User: The target is a bacterial HigA-family addiction module antidote protein: MAIKIGMKPPHPGGFIRRSVLPDGLSVTGAARALGIGRPALSNLLNEKASLSPEMALRIEKAFGVKMDTLLRLQARYDARRMREREQDISVDKYVLA

The starting minibinder is: DDEEEERRRERRAFERALIKALDDMENDELADILLEELFPDEPKDPEEGIKRLKEFIEKKKKQ

Where does it sit?

Expert: Binder helix 1 lies against target F15, S19, V65 and T69, with salt bridges to target R18 and D23. Helix 2 brings acidic side chains to target R72, and the following loop meets target G6 to P10, R76 and R80. All structures and effects on binding described here come from computation, not experiment.

User: What does F14Y/E36D do to the binder?

Expert: This mutant underperforms the start in silico. Binder F14, in helix 1, rests against target I3 and M7, while E36, in helix 2, grazes target R76. A hydroxyl may suit that greasy patch poorly, but the mutant cannot be placed reliably, and neither change is isolated.

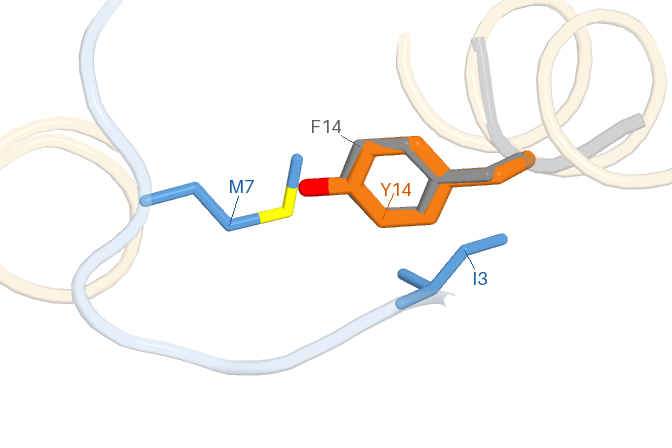
F14Y near target I3 and M7, with the old side chain gray, the new one orange and target residues blue. Each close-up shows one of several predicted models, with close polar atoms joined by dashes; some don't hold up in repeat predictions, and the text doesn't count them.

User: And E15R/L38Y?

Expert: It underperforms in silico, with no dependable placement. Binder E15 pairs with target R18 and hydrogen-bonds to target S19, so arginine plausibly turns attraction into repulsion. L38Y also enlarges a helix 2 residue lying against target I5.

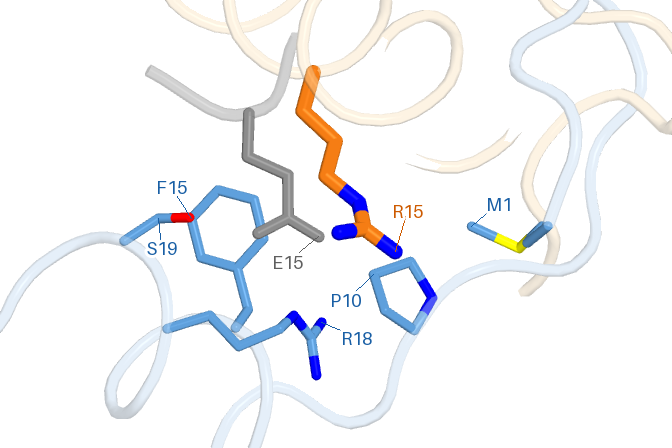
E15R overlaid on the earlier pose, near target F15, R18 and S19.

User: What about I19F/P46Q?

Expert: The pair underperforms in silico, and its position is uncertain. Binder I19 nestles among target F15, S19 and V65, where a ring may be too bulky. Binder P46, in helix 3, only skims target I5.

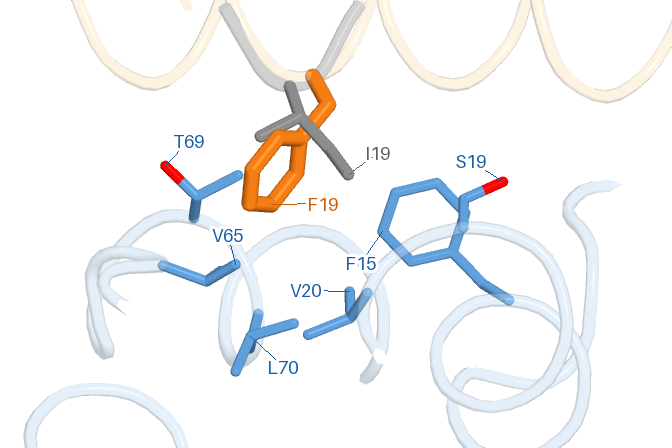
I19F among target F15, S19 and V65.

User: How does I19Q/D23E fare?

Expert: In silico it also underperforms, without a trustworthy arrangement. Glutamine puts a polar group into a largely nonpolar patch. Binder D23 hydrogen-bonds to target K66 and T69, and the longer glutamate may overshoot them.

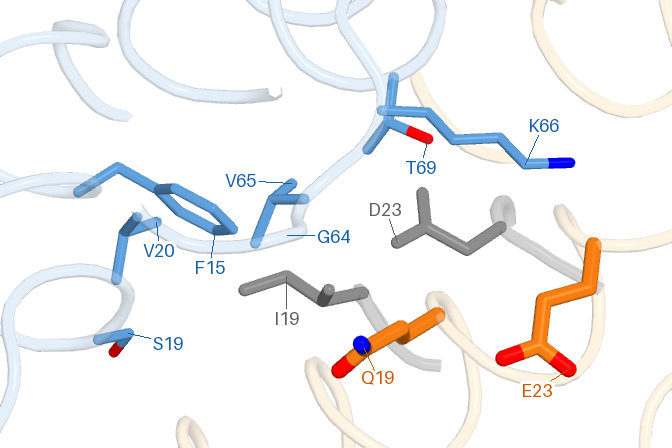
I19Q/D23E overlaid on the earlier pose, near target F15, V65, K66 and T69.

User: And R11Y/I19W?

Expert: It underperforms in silico and cannot be positioned with confidence. Replacing binder R11 removes a like charge beside target R18, but also their packing contact. Tryptophan may overfill the space that binder I19 occupies.

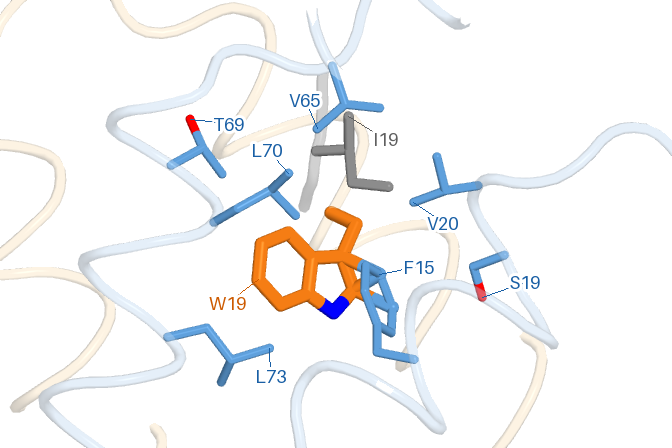
I19W near target F15, S19, V65 and L73.

User: What does R12K do?

Expert: It matches the start in silico, so the working design is unchanged. In helix 1, lysine keeps the salt bridge to target D23 but loses a hydrogen bond to the target R18 backbone. The charge seems to be enough.

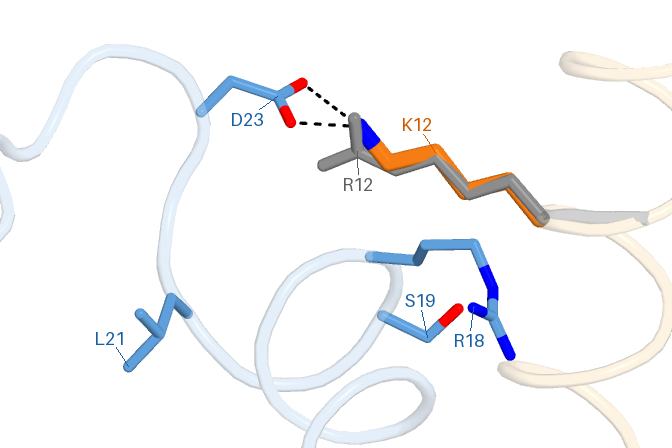
R12K beside target R18 and D23.

User: And L38S/F39Y?

Expert: The mutant comes out about level in silico and is not kept. Binder Y39, in the loop, retains phenylalanine's contacts with target M7 to P10 and L73. Serine gives up leucine's packing against target I5 and backbone bonds to target G6 and M7, suggesting these are dispensable.

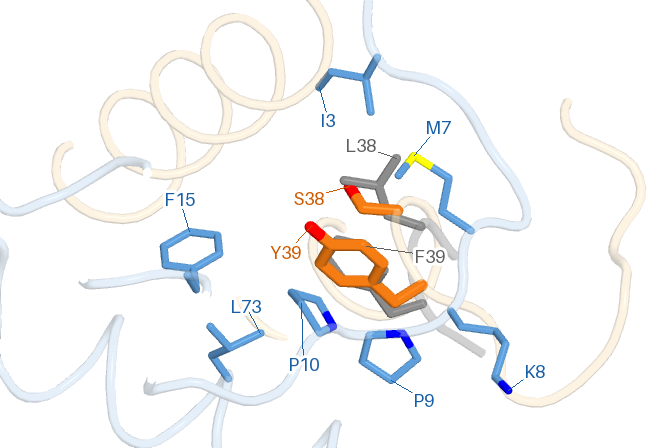
L38S/F39Y near target M7, K8, P9, P10 and L73.

User: What happens with K44I?

Expert: It outperforms the start by a wide margin in silico and becomes the working design. Binder K44, in the loop, has no lasting target contact, whereas I44 forms a backbone-to-backbone hydrogen bond with target M7. Binder P43 now meets target G6, and binder E36 pairs with target R76, while binder F14 loses target I3 and binder L38 loses target I5 and G6. Since the new bond uses the backbone, isoleucine may act by reshaping the loop.

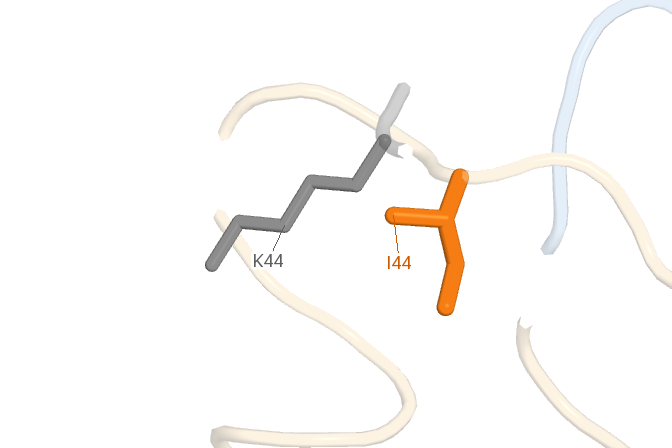
K44I, with the old binder overlaid on the new pose.

User: From there, what about F39L/D45E?

Expert: It underperforms the working design heavily in silico. Binder F39 spans target M7 to P10, while leucine covers only K8 and P9, though its backbone bonds to target R76. Loop residue 45 goes from brushing target M7 to lying against target K4. Losing the broad ring is a likely cost, but the changes are not separated.

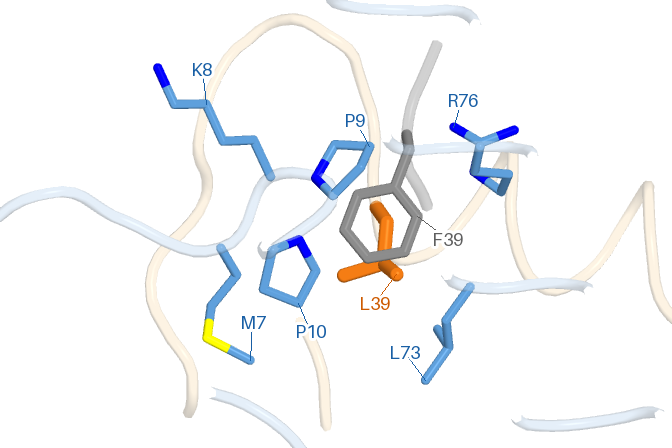
F39L near target M7, K8, P9 and P10.

User: And A31D?

Expert: This change sharply underperforms in silico, leaving no reliable placement. Binder A31, in helix 2, sits against target R72. Although aspartate offers the opposite charge, there is probably too little room for it.

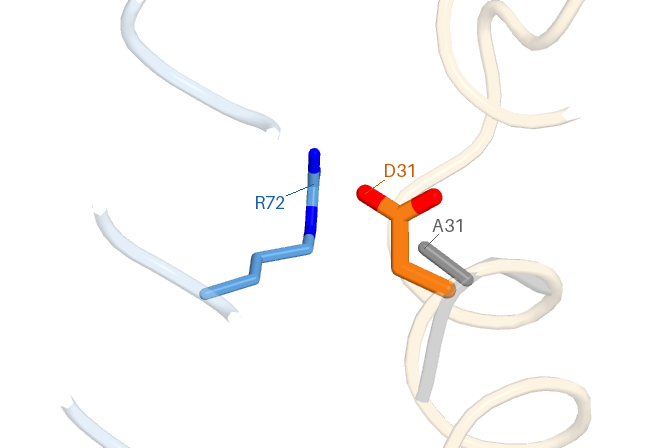
A31D overlaid on the earlier pose, beside target R72.

User: How about D28Y?

Expert: In silico, it underperforms. Binder D28, in helix 2, forms a salt bridge with target R72. Tyrosine instead leans on that arginine and hydrogen-bonds to target D68, apparently a poor exchange.

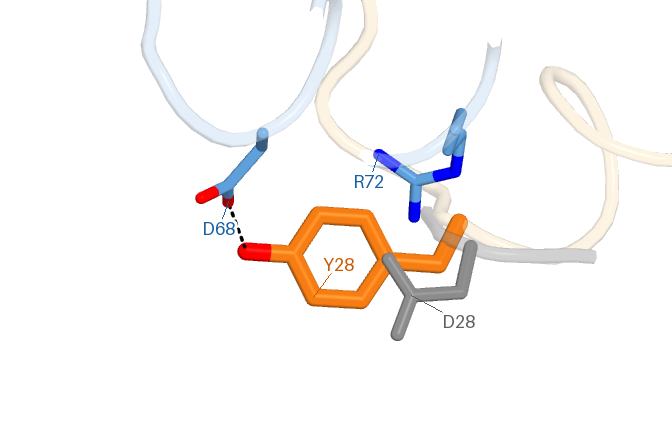
D28Y with target D68 and R72.

User: What does F14L/D41N give?

Expert: A mutant that greatly underperforms in silico, with its position unresolved. Binder F14 contacts target M7, and loop residue D41 lightly touches target R80. Losing the ring or a negative charge near target arginines could each matter.

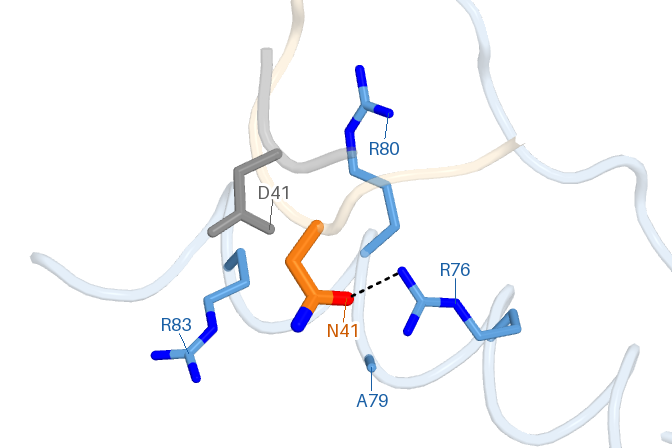
D41N near target R76, R80 and R83.

User: And E36M?

Expert: It roughly ties the working design in silico and is not adopted. Methionine loses the salt bridge to target R76 and only brushes it, so that bridge appears nonessential.

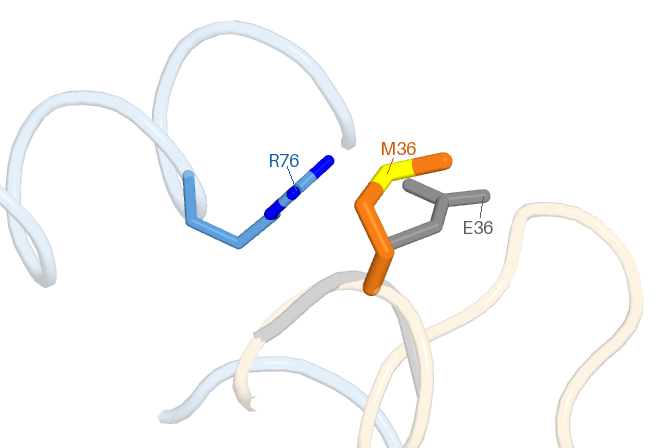
E36M beside target R76.

User: What about L18V/D23N?

Expert: It underperforms by a large margin in silico, and no placement is convincing. Binder L18 has no consistent target contact, but valine could weaken helix 1. Asparagine removes binder D23's charge and may disturb its bonds to target K66 and T69.

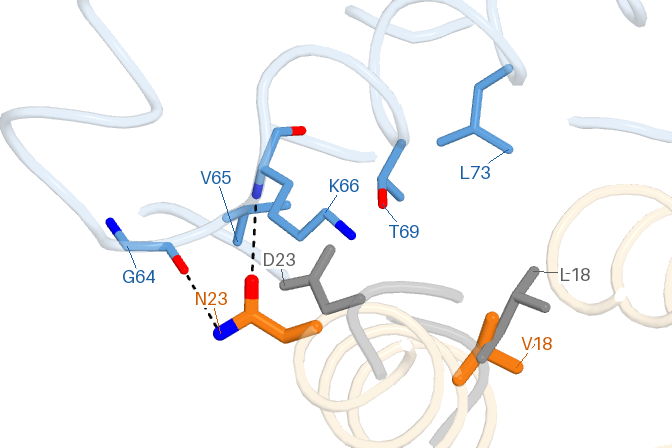
L18V/D23N with target V65, K66 and T69.

User: How does E36D/D45S do?

Expert: It outperforms in silico, and both changes join the working design. Binder D36 keeps the salt bridge to target R76, and binder D32 gains one with it too. Binder S45, like the aspartate before it, only grazes target M7. The shorter acid may let two carboxylates share the arginine, though neither change can take sole credit.

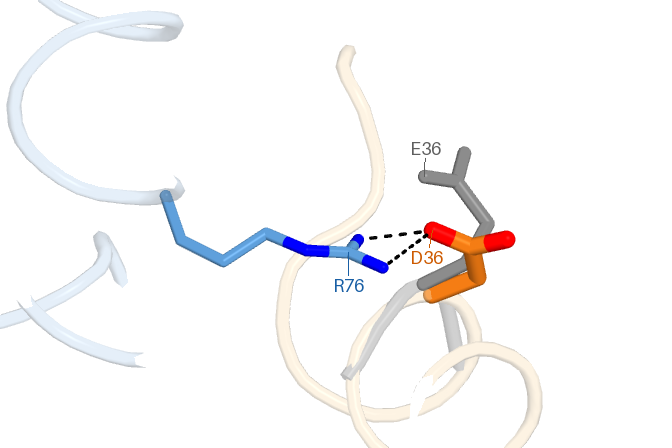
E36D beside target R76.

User: And E15S/L22P?

Expert: This pair severely underperforms in silico and has no credible placement. Serine cannot reproduce binder E15's salt bridge with target R18. Proline replaces a leucine resting on target T69 and probably disrupts helix 1.

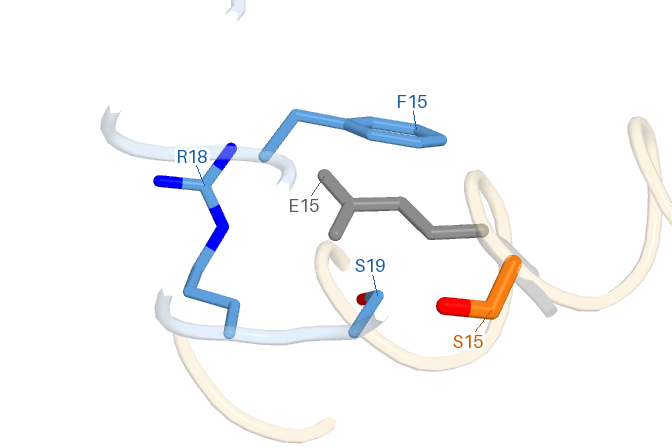
E15S overlaid on the earlier pose, near target F15, R18 and S19.

User: What about R7F/R12K?

Expert: It outperforms in silico and becomes the working design. Binder R7, in helix 1, has no stable contact, while phenylalanine settles against nonpolar target I5 and M7. Binder K12 lets go of target R18 but keeps the bridge to target D23, which binder R16 now shares. R12K alone is neutral in the starting design, so R7F is the likelier contributor.

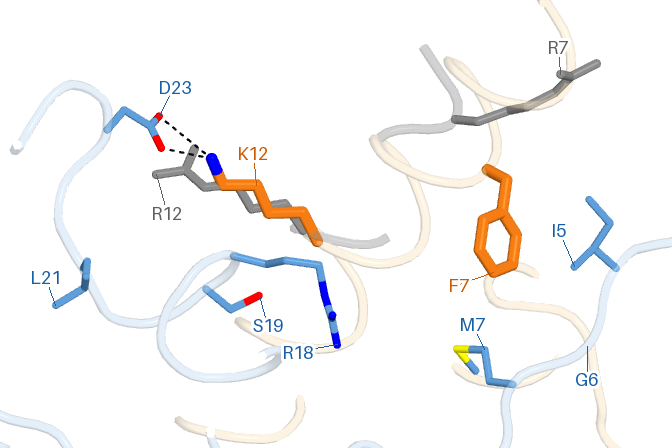
R7F/R12K near target I5, M7, R18 and D23.

User: And F7Y/D28P?

Expert: In silico it performs about the same, and the working design stays. Binder Y7 keeps target I5 but loses M7, and binder P28 trades the salt bridge with target R72 for a faint touch. The contacts do not explain why these losses cost so little.

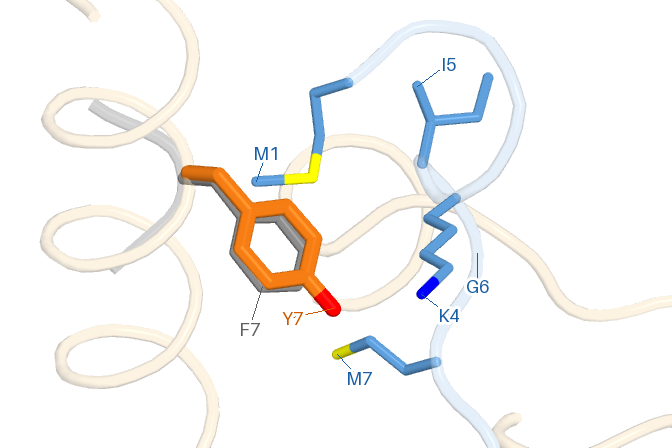
F7Y near target I5 and M7.

User: Which design is best overall?

Expert: The one carrying R7F/R12K/E36D/K44I/D45S, which far outperforms the start in silico and has a confidently predicted interface: DDEEEEFRRERKAFERALIKALDDMENDELADILLDELFPDEPISPEEGIKRLKEFIEKKKKQ

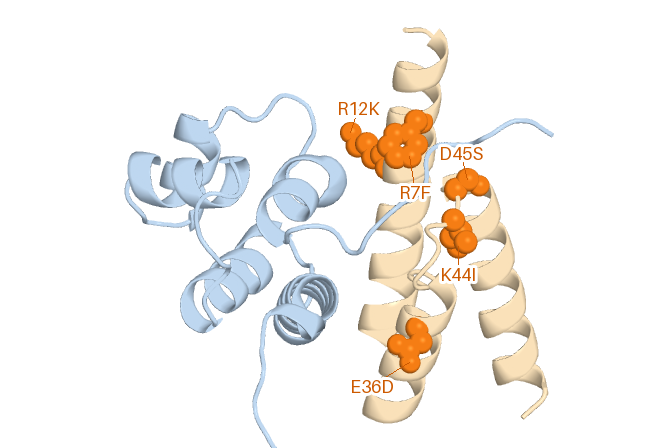
The final complex, with the target pale blue, the binder pale orange and changed side chains as orange spheres.

User: What does this target want from a binder?

Expert: The predictions favor close contact with the target's I5 to P10 stretch. That means isoleucine at binder position 44, the clearest single gain, with its backbone bonded to target M7, and aromatic rings at binder 7, 14 and 39. Tyrosine appears tolerated at 7 and 39.

They also favor complementary charge: binder E15 against target R18, positive side chains at binder 12 and 16 against target D23, and acids at binder 32 and 36 around target R76, though the one at 36 seems replaceable. Binder I19 against target F15 and V65, and binder D23 against target K66 and T69, look worth keeping.

The predictions disfavor aspartate in place of the small binder A31, and tyrosine at 28. Less certainly, because those changes come in pairs, they argue against bulky or polar residues at 19, leucine at 14 or 39, replacing the acids at 15 or 23, and proline within helix 1.